A nanobody against a bacterial signal peptidase

The target is a bacterial signal peptidase of the S26 family, possibly a single domain of the full protein.

Target sequence: MRSRKYSGPRRNRRLAPAPVVLRRVNGNSMLPTLADGQLVVARQTRDLTVGDVVIVTHDGLEKIKRIEHHEGDLVYLLGDNPSESTDSRTLGWLPAKTISAKVIWPKLTT

Starting nanobody (114 residues): QVQLVESGGGLVQVGGSLRLSCVVSGSVSSLSVMGWYRQAPGKRREMVADITFDGRTYYAGSVKGRFTISRDNAKKTSYLQMNNVKPEDTGVYYCRLLSEGEYWGQGTQVTVSS

Co-folded model of the target and the binder:
């Protein structure tokens, strides 16, 4: 009898995907990519790539930004709407650990 | 233990120049960013300039074209060359090392006088 604690038939790979969260966009920092009030689904993963749209926590506030640069444990984050975005243009490079999730839905362009 | 020591702050006349230095004691990762930040009274600390280990530079819009960040990896030192300074540049300047952790210097005062 096989317990649910064992990896099952795919024992040499990740067996559980990272959890997802549902978030509502607040504000215009990601226009035209994401609009105020728009719903997104984000995966809580450390698998981050340049161009990903991510949820980051800075000064106790969640923000949605795009990864412009990613070097090891460091990221440079920009909003798609510069005139309404507080991001690395004023905050500088940030620790990648401040990113909690990456947006996986909707399918994003640009 | 990583420690950061700033030097070179002081009084400078409008339109003048000043050079800040920050020396890191301890190891500096090849995945590190060194930077300069400033804080005026009653305002948030803001990024002035960042420089990556391989020399890519990033500047606040308010200082672009006037300030230059550089680093000497052998000496574990970053420099901020401040040219054509303005009264708005007055504040406490902090160096930052961002790597596996985030490390700050104690700050050095820059005062721009007319």
């Amino acid at each position: 009898m096989r317990s649910r604690k064992y990896s099952g038939p795919r024992r040499n790979r990740r067996l559980a995907p990272a959890p997802v969260v549902l978030r509502r966009v607040n504000g215009n920092s990601m226009l035209p990519t994401l609009a105020d009030g728009q719903l997104v689904v984000a995966r809580q993963t450390r698998d981050l790539t340049v161009g990903d749209v991510v949820i980051v926590t800075h000064d106790g506030l969640e923000k949605i930004k795009r990864i412009e640069h990613h070097e090891g444990d460091l990221v440079y984050l920009l909003g798609d709407n510069p005139s309404e975005s507080t991001d690395s243009r004023t905050l500088g490079w940030l620790p990648a650990k401040t990113i909690s999730a990456k947006v996986i839905w909707p399918k994003l362009t640009t | 233990q990583v420690q950061l020591v700033e030097s070179g702050g002081g009084l400078v006349q409008v339109g003048g120049s000043l050079r800040l230095s920050c020396v890191v004691s301890g190891s500096v990762s090849s995945l590190s960013v060194m930077g300069w930040y400033r804080q005026a009274p009653g305002k948030r600390r803001e990024m002035v300039a960042d420089i990556t280990f391989d020399g890519r530079t990033y500047y606040a819009g308010s200082v672009k074209g006037r300030f230059t960040i550089s680093r000497d990896n052998a000496k574990k030192t970053s420099y901020l060359q401040m040219n054509n300074v303005k009264p708005e540049d007055t504040g406490v300047y902090y160096c930052r090392l961002l790597s596996e952790g985030e490390y700050w210097g104690q700050g050095t005062q820059v005062t721009v006088s007319s």

The site combines strand residues His69, Glu71, Leu74 and Tyr76 with a loop stretch from Ser88 to Pro95. Both chains are numbered sequentially, so nanobody positions follow no antibody scheme. Nothing here has been measured: every structure and every binding outcome is a computed prediction. Each design is made from, and compared with, the best one so far, which we call the parent.

1. Q: Does Asp50Arg, in CDR2, make this nanobody a better predicted binder? A: No, a far worse one. The binder's Asp50 lies against the target's Trp93 and hydrogen-bonds to its backbone. With arginine, no reliable binding arrangement emerges. A position this close to the target probably suits a short polar side chain and has little room for a long, charged one.

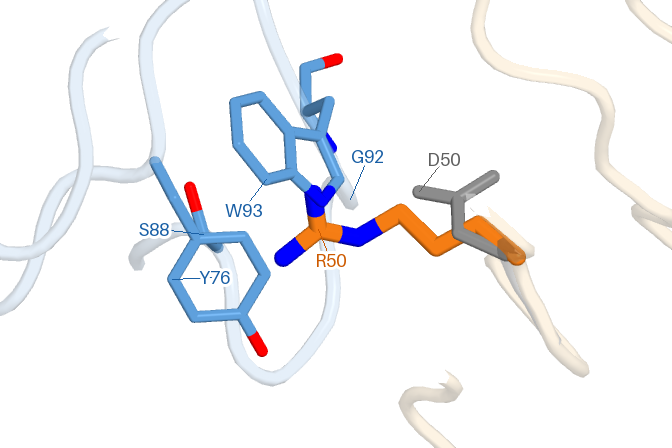
Asp50Arg laid onto the parent's pose near target Tyr76, Ser88, Gly92 and Trp93, with the old side chain gray, the new one orange and target residues blue. Each close-up shows one of several predicted models, with close polar atoms joined by dashes; the description keeps to bonds found in a majority of the models.

2. Q: Is the Leu98Ile variant, in CDR3, predicted to bind worse than the parent? A: Yes, worse. Leu98 nestles against the target's Leu74, Trp93, Leu94 and Pro95, whereas the isoleucine variant cannot be placed with confidence. The two side chains are equally large and similarly hydrophobic, but isoleucine branches next to the backbone, so shape is the likely problem.

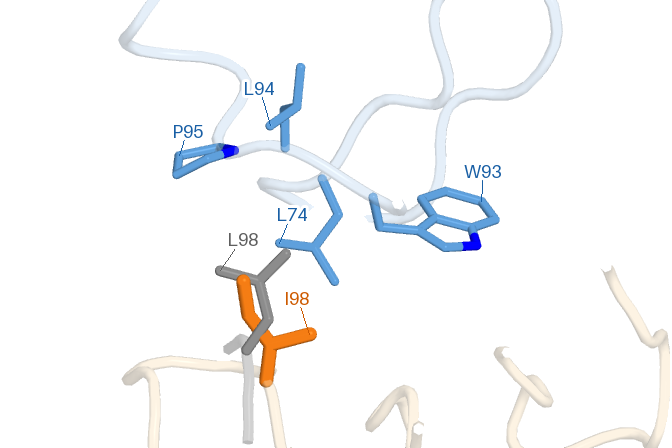
Leu98Ile beside target Leu74, Trp93, Leu94 and Pro95.

3. Q: What is the call on Leu31Met, in CDR1: keep, cut, or indifferent? A: Indifferent; predicted binding is about flat. Leu31 only grazes the target's Gly72 and Leu74, and methionine just brushes Leu74. Elsewhere, the binder's Tyr37 settles against target Leu91 and its Met47 against Thr90, without evident benefit. One loose contact seems to replace another, and the parent stays.

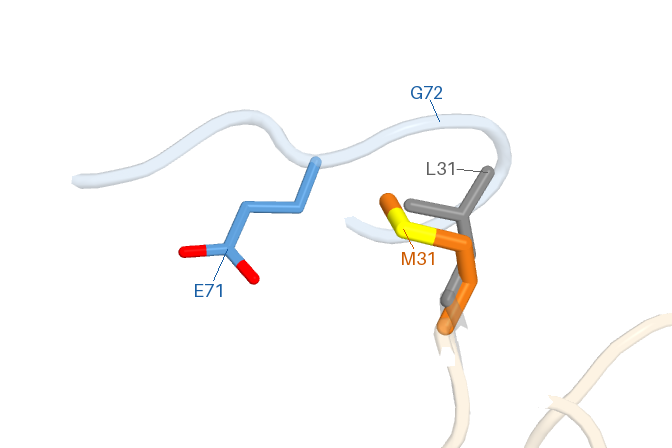
Leu31Met near target Glu71 and Gly72.

4. Q: Would Asp50Asn be a step backward for this binder? A: No, it is a large predicted step forward, and becomes the parent. Asparagine keeps both the contact with the target's Trp93 and the hydrogen bond to its backbone. The extra packing by binder Tyr37 and Met47 appears again, but it brought no gain in design 3. More plausibly, a neutral amide does aspartate's job without the cost of burying a charge.

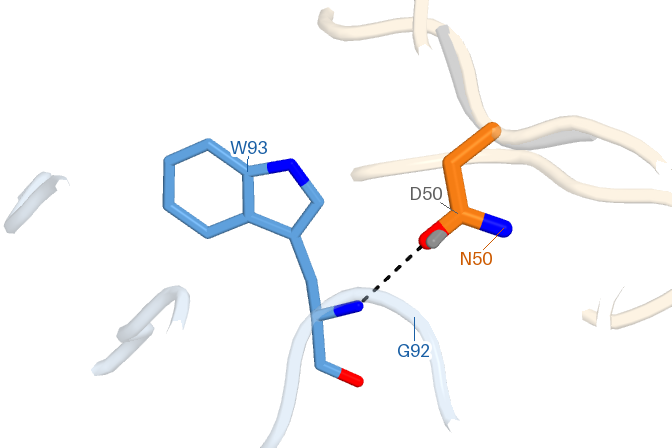
Asp50Asn beside target Gly92 and Trp93.

5. Q: Does Tyr58Gln, in CDR2, damage binding to the target? A: It does; predicted binding suffers badly. The binder's Tyr58 rests against the target's His69, Tyr76 and Trp93, all of them aromatic. With glutamine there is no dependable model of the complex. A flexible polar chain presumably cannot replace the broad, flat surface that a ring offers this cluster.

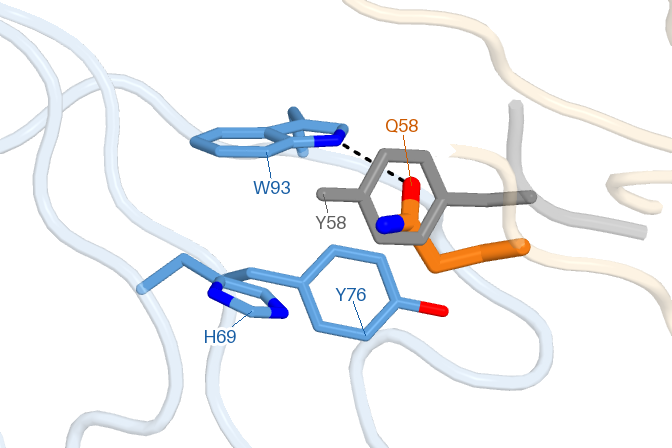
Tyr58Gln among target His69, Tyr76 and Trp93.

6. Q: What does Arg96Met, in CDR3, do to the modelled strength of the complex? A: It weakens it greatly. The binder's Arg96 hydrogen-bonds to the backbone of the target's Trp93, and the methionine variant finds no convincing pose. Methionine retains much of the length but cannot donate a side-chain hydrogen bond, which suggests that arginine's polar tip is what matters.

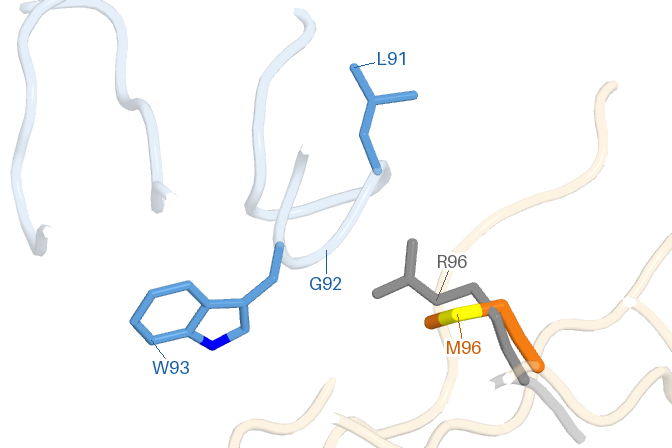
Arg96Met near target Leu91, Gly92 and Trp93.

7. Q: Does Tyr58Phe make this nanobody a better predicted binder? A: Yes, it does, and the change is carried forward. Phenylalanine meets the same target residues as tyrosine: His69, Tyr76 and Trp93. The contacts alone do not explain the gain, though shedding a hydroxyl may make the ring easier to bury. Together with design 5, this points to the ring as the useful part.

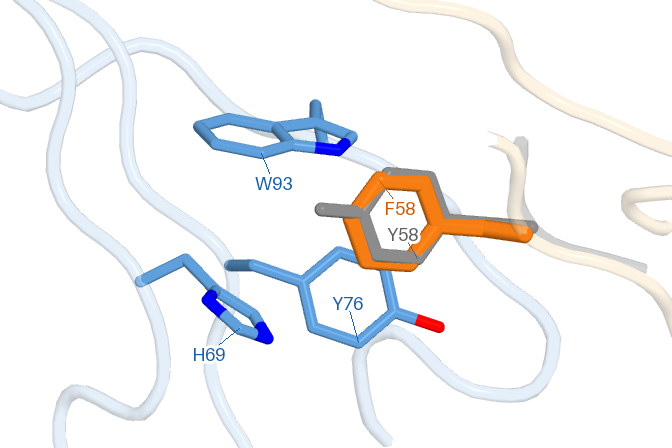
Tyr58Phe among target His69, Tyr76 and Trp93.

8. Q: Is the variant with both Asn50Pro and Thr52Asp, in CDR2, predicted to bind worse than the parent? A: Yes, far worse. Both original residues lean on the target's Trp93, and the variant yields no trustworthy pose. Proline cannot make asparagine's hydrogen bond and may distort the strand, while aspartate puts a charge beside the tryptophan. Either could be responsible, and this design cannot separate them.

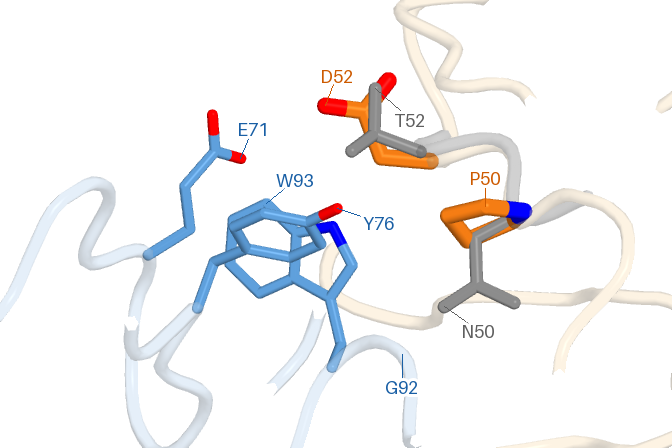
Asn50Pro and Thr52Asp laid onto the parent's pose, near target Glu71, Tyr76, Gly92 and Trp93.

9. Q: And Asn50Ile on its own: keep, cut, or indifferent? A: Cut; predicted binding worsens sharply. Asn50 both touches the target's Trp93 and bonds to its backbone, while the isoleucine variant has no well-defined placement. A hydrophobic residue might seem a natural neighbor for tryptophan, but this one is branched and cannot form the hydrogen bond. The position appears to need compactness and polarity together.

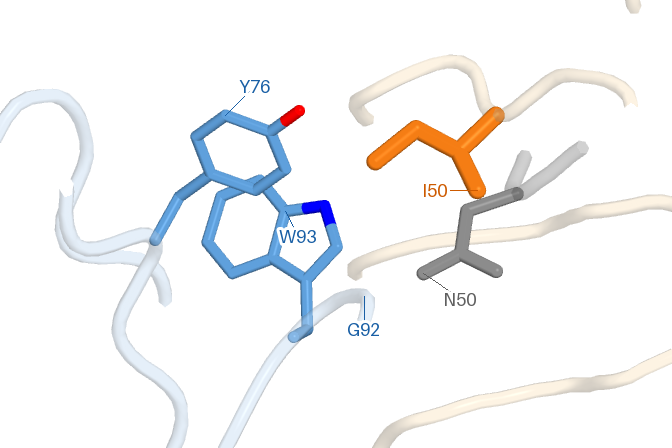
Asn50Ile near target Tyr76, Gly92 and Trp93.

10. Q: Would Asp54Ser, in CDR2, be a step backward? A: No, in the predictions it is more like standing still. The binder's Asp54 sits close to the target's Glu71, another negative charge. Serine removes that pairing and only skims Glu71, while binder Arg56 picks up contact with target His69. The repulsion apparently costs little, perhaps because water screens it, and the parent keeps Asp54.

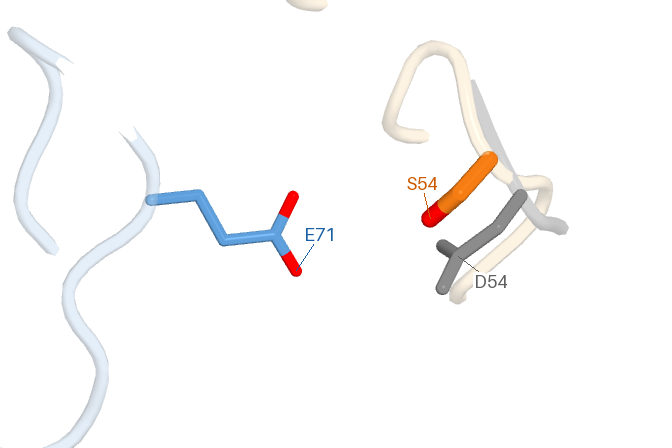
Asp54Ser beside target Glu71.

11. Q: Do Leu31Ile in CDR1 and Arg56Lys in CDR2, made together, damage binding? A: They don't; predicted binding improves, and both pass into the new parent. Where Leu31 only grazed the target's Gly72 and Leu74, isoleucine sits firmly against them. Meanwhile, Arg56's salt bridge to target Glu71 disappears, and lysine makes only glancing contact with His69. Closer packing may outweigh the lost bridge, but neither change is tested alone, so the credit belongs to the pair.

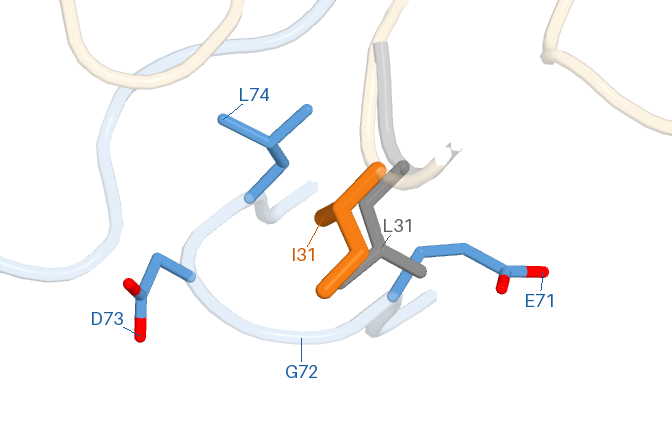
Leu31Ile beside target Glu71, Gly72, Asp73 and Leu74.

12. Q: What do Ile31Met and Leu98Val together do to the modelled strength of the complex? A: They weaken it. Methionine leaves the target's Gly72 and Leu74 to lie against Glu71. Valine still reaches target Leu74 and Pro95 but loses Trp93 and Leu94. A new backbone hydrogen bond between binder Glu100 and target Lys97 does not make up the difference. Both changes give up packing, so either may contribute.

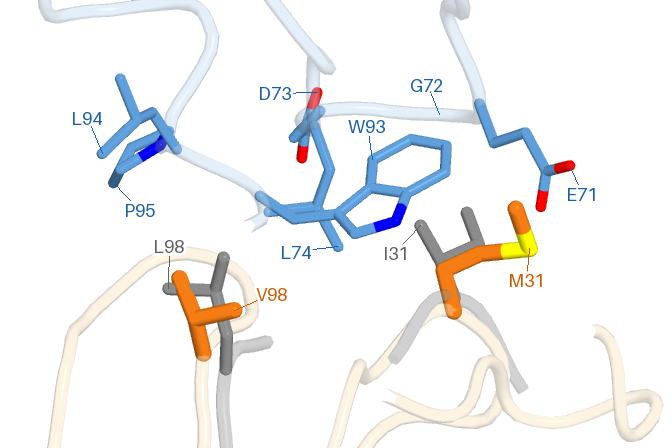
Ile31Met and Leu98Val near target Glu71, Gly72, Leu74, Trp93, Leu94 and Pro95.

13. Q: Do Asn50Leu and Leu98Met together make a better predicted binder? A: No, a far worse one. The nanobody is modelled in a different pose, with both positions away from the target's Trp93. Leu50 brushes target Val20, Leu22 and Val41, and Met98 lies against Leu22 and Leu39. Losing the hydrogen bond from position 50 would fit design 9, but the share of each change is unknown.

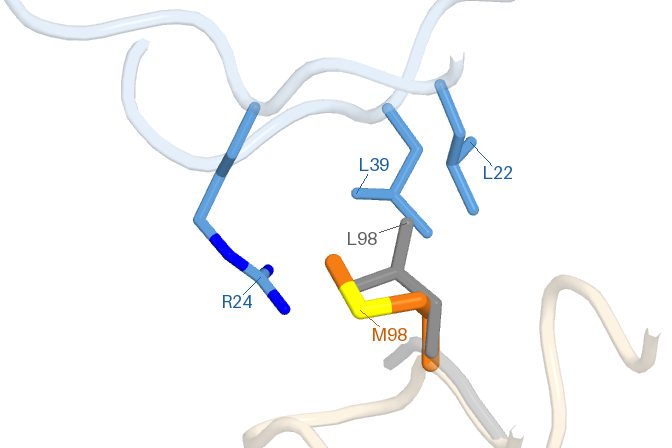
Leu98Met with the parent laid onto the new pose, near target Leu22, Arg24 and Leu39.

14. Q: Is the variant with Ile31Leu and Val33Thr, both in CDR1, predicted to bind worse than the parent? A: Yes, far worse. In the parent, Ile31 covers the target's Gly72 and Leu74, and Val33 meets Leu74 and Trp93; the variant gives no credible pose. Earlier parents tolerate Leu31, so suspicion falls on threonine, which brings a hydroxyl into a hydrophobic contact. That remains an inference, since Val33Thr is not isolated.

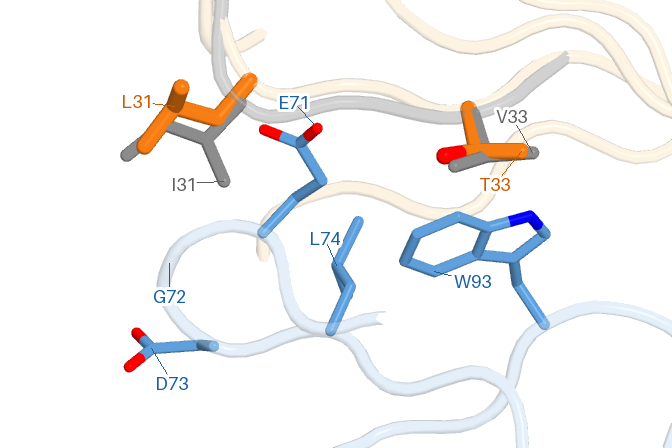
Ile31Leu and Val33Thr laid onto the parent's pose, near target Glu71, Gly72, Leu74 and Trp93.

15. Q: What about Leu98Val alone: keep, cut, or indifferent? A: Cut; predicted binding worsens. As in design 12, valine retains the target's Leu74 and Pro95 but gives up Trp93 and Leu94. The binder's Ile31 also loses its hold on Leu74. So this change is harmful by itself, probably because valine is too short and branches too early to fill leucine's space.

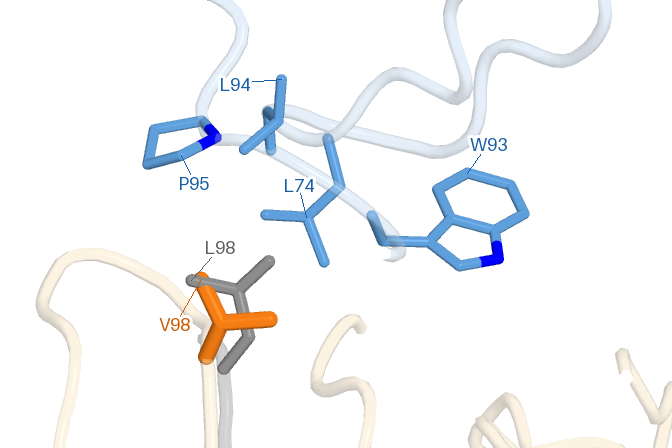
Leu98Val beside target Leu74, Trp93, Leu94 and Pro95.

16. Q: Would Leu98Thr be a step backward? A: Yes, predicted binding worsens greatly. In place of leucine's close packing, threonine makes only faint contact with the target's Leu74, Trp93 and Pro95, and binder Ile31 again loses Leu74. New contacts do not rescue it: binder Lys56 forms a salt bridge with target Glu71, Glu100 a backbone hydrogen bond with Lys97, and Glu102 rests on Pro95. Threonine likely adds unwelcome polarity to valine's poor fit.

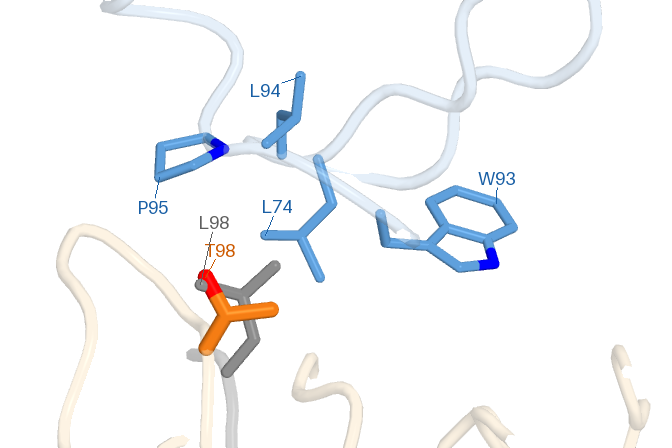
Leu98Thr beside target Leu74, Trp93, Leu94 and Pro95.

The best design overall is design 11, which carries Leu31Ile, Asp50Asn, Arg56Lys and Tyr58Phe. It is predicted to bind far better than the starting nanobody, with a confidently modelled interface.

Final sequence: QVQLVESGGGLVQVGGSLRLSCVVSGSVSSISVMGWYRQAPGKRREMVANITFDGKTFYAGSVKGRFTISRDNAKKTSYLQMNNVKPEDTGVYYCRLLSEGEYWGQGTQVTVSS

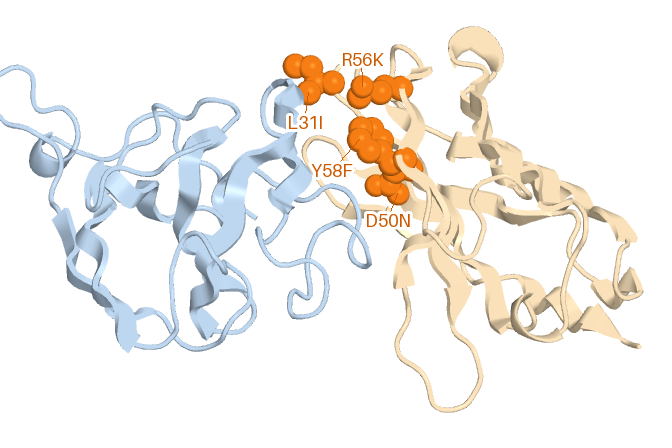
The whole final complex, with the target pale blue, the binder pale orange and side chains that differ from the start as orange spheres.

What does this target want from a binder? The predictions favor one that surrounds its Trp93, with hydrophobic side chains for packing and polar ones for the backbone. On the binder, that means a small neutral amide at 50, arginine at 96, an aromatic ring at 58, preferably phenylalanine, and leucine at 98. Val33 and Thr52 complete the contact around the tryptophan, and Ile31, favored together with Lys56, covers target Gly72 and Leu74. Framework residues Tyr37 and Met47 hydrogen-bond to the target's backbone at Leu91 and Thr90, though neither is varied here.

The predictions argue against long or hydrophobic residues at 50, glutamine in place of the ring at 58, loss of the hydrogen-bond donor at 96, and side chains that branch next to the backbone at 98. Charge pairing with target Glu71 appears to matter much less than a close fit around Trp93 and Leu74.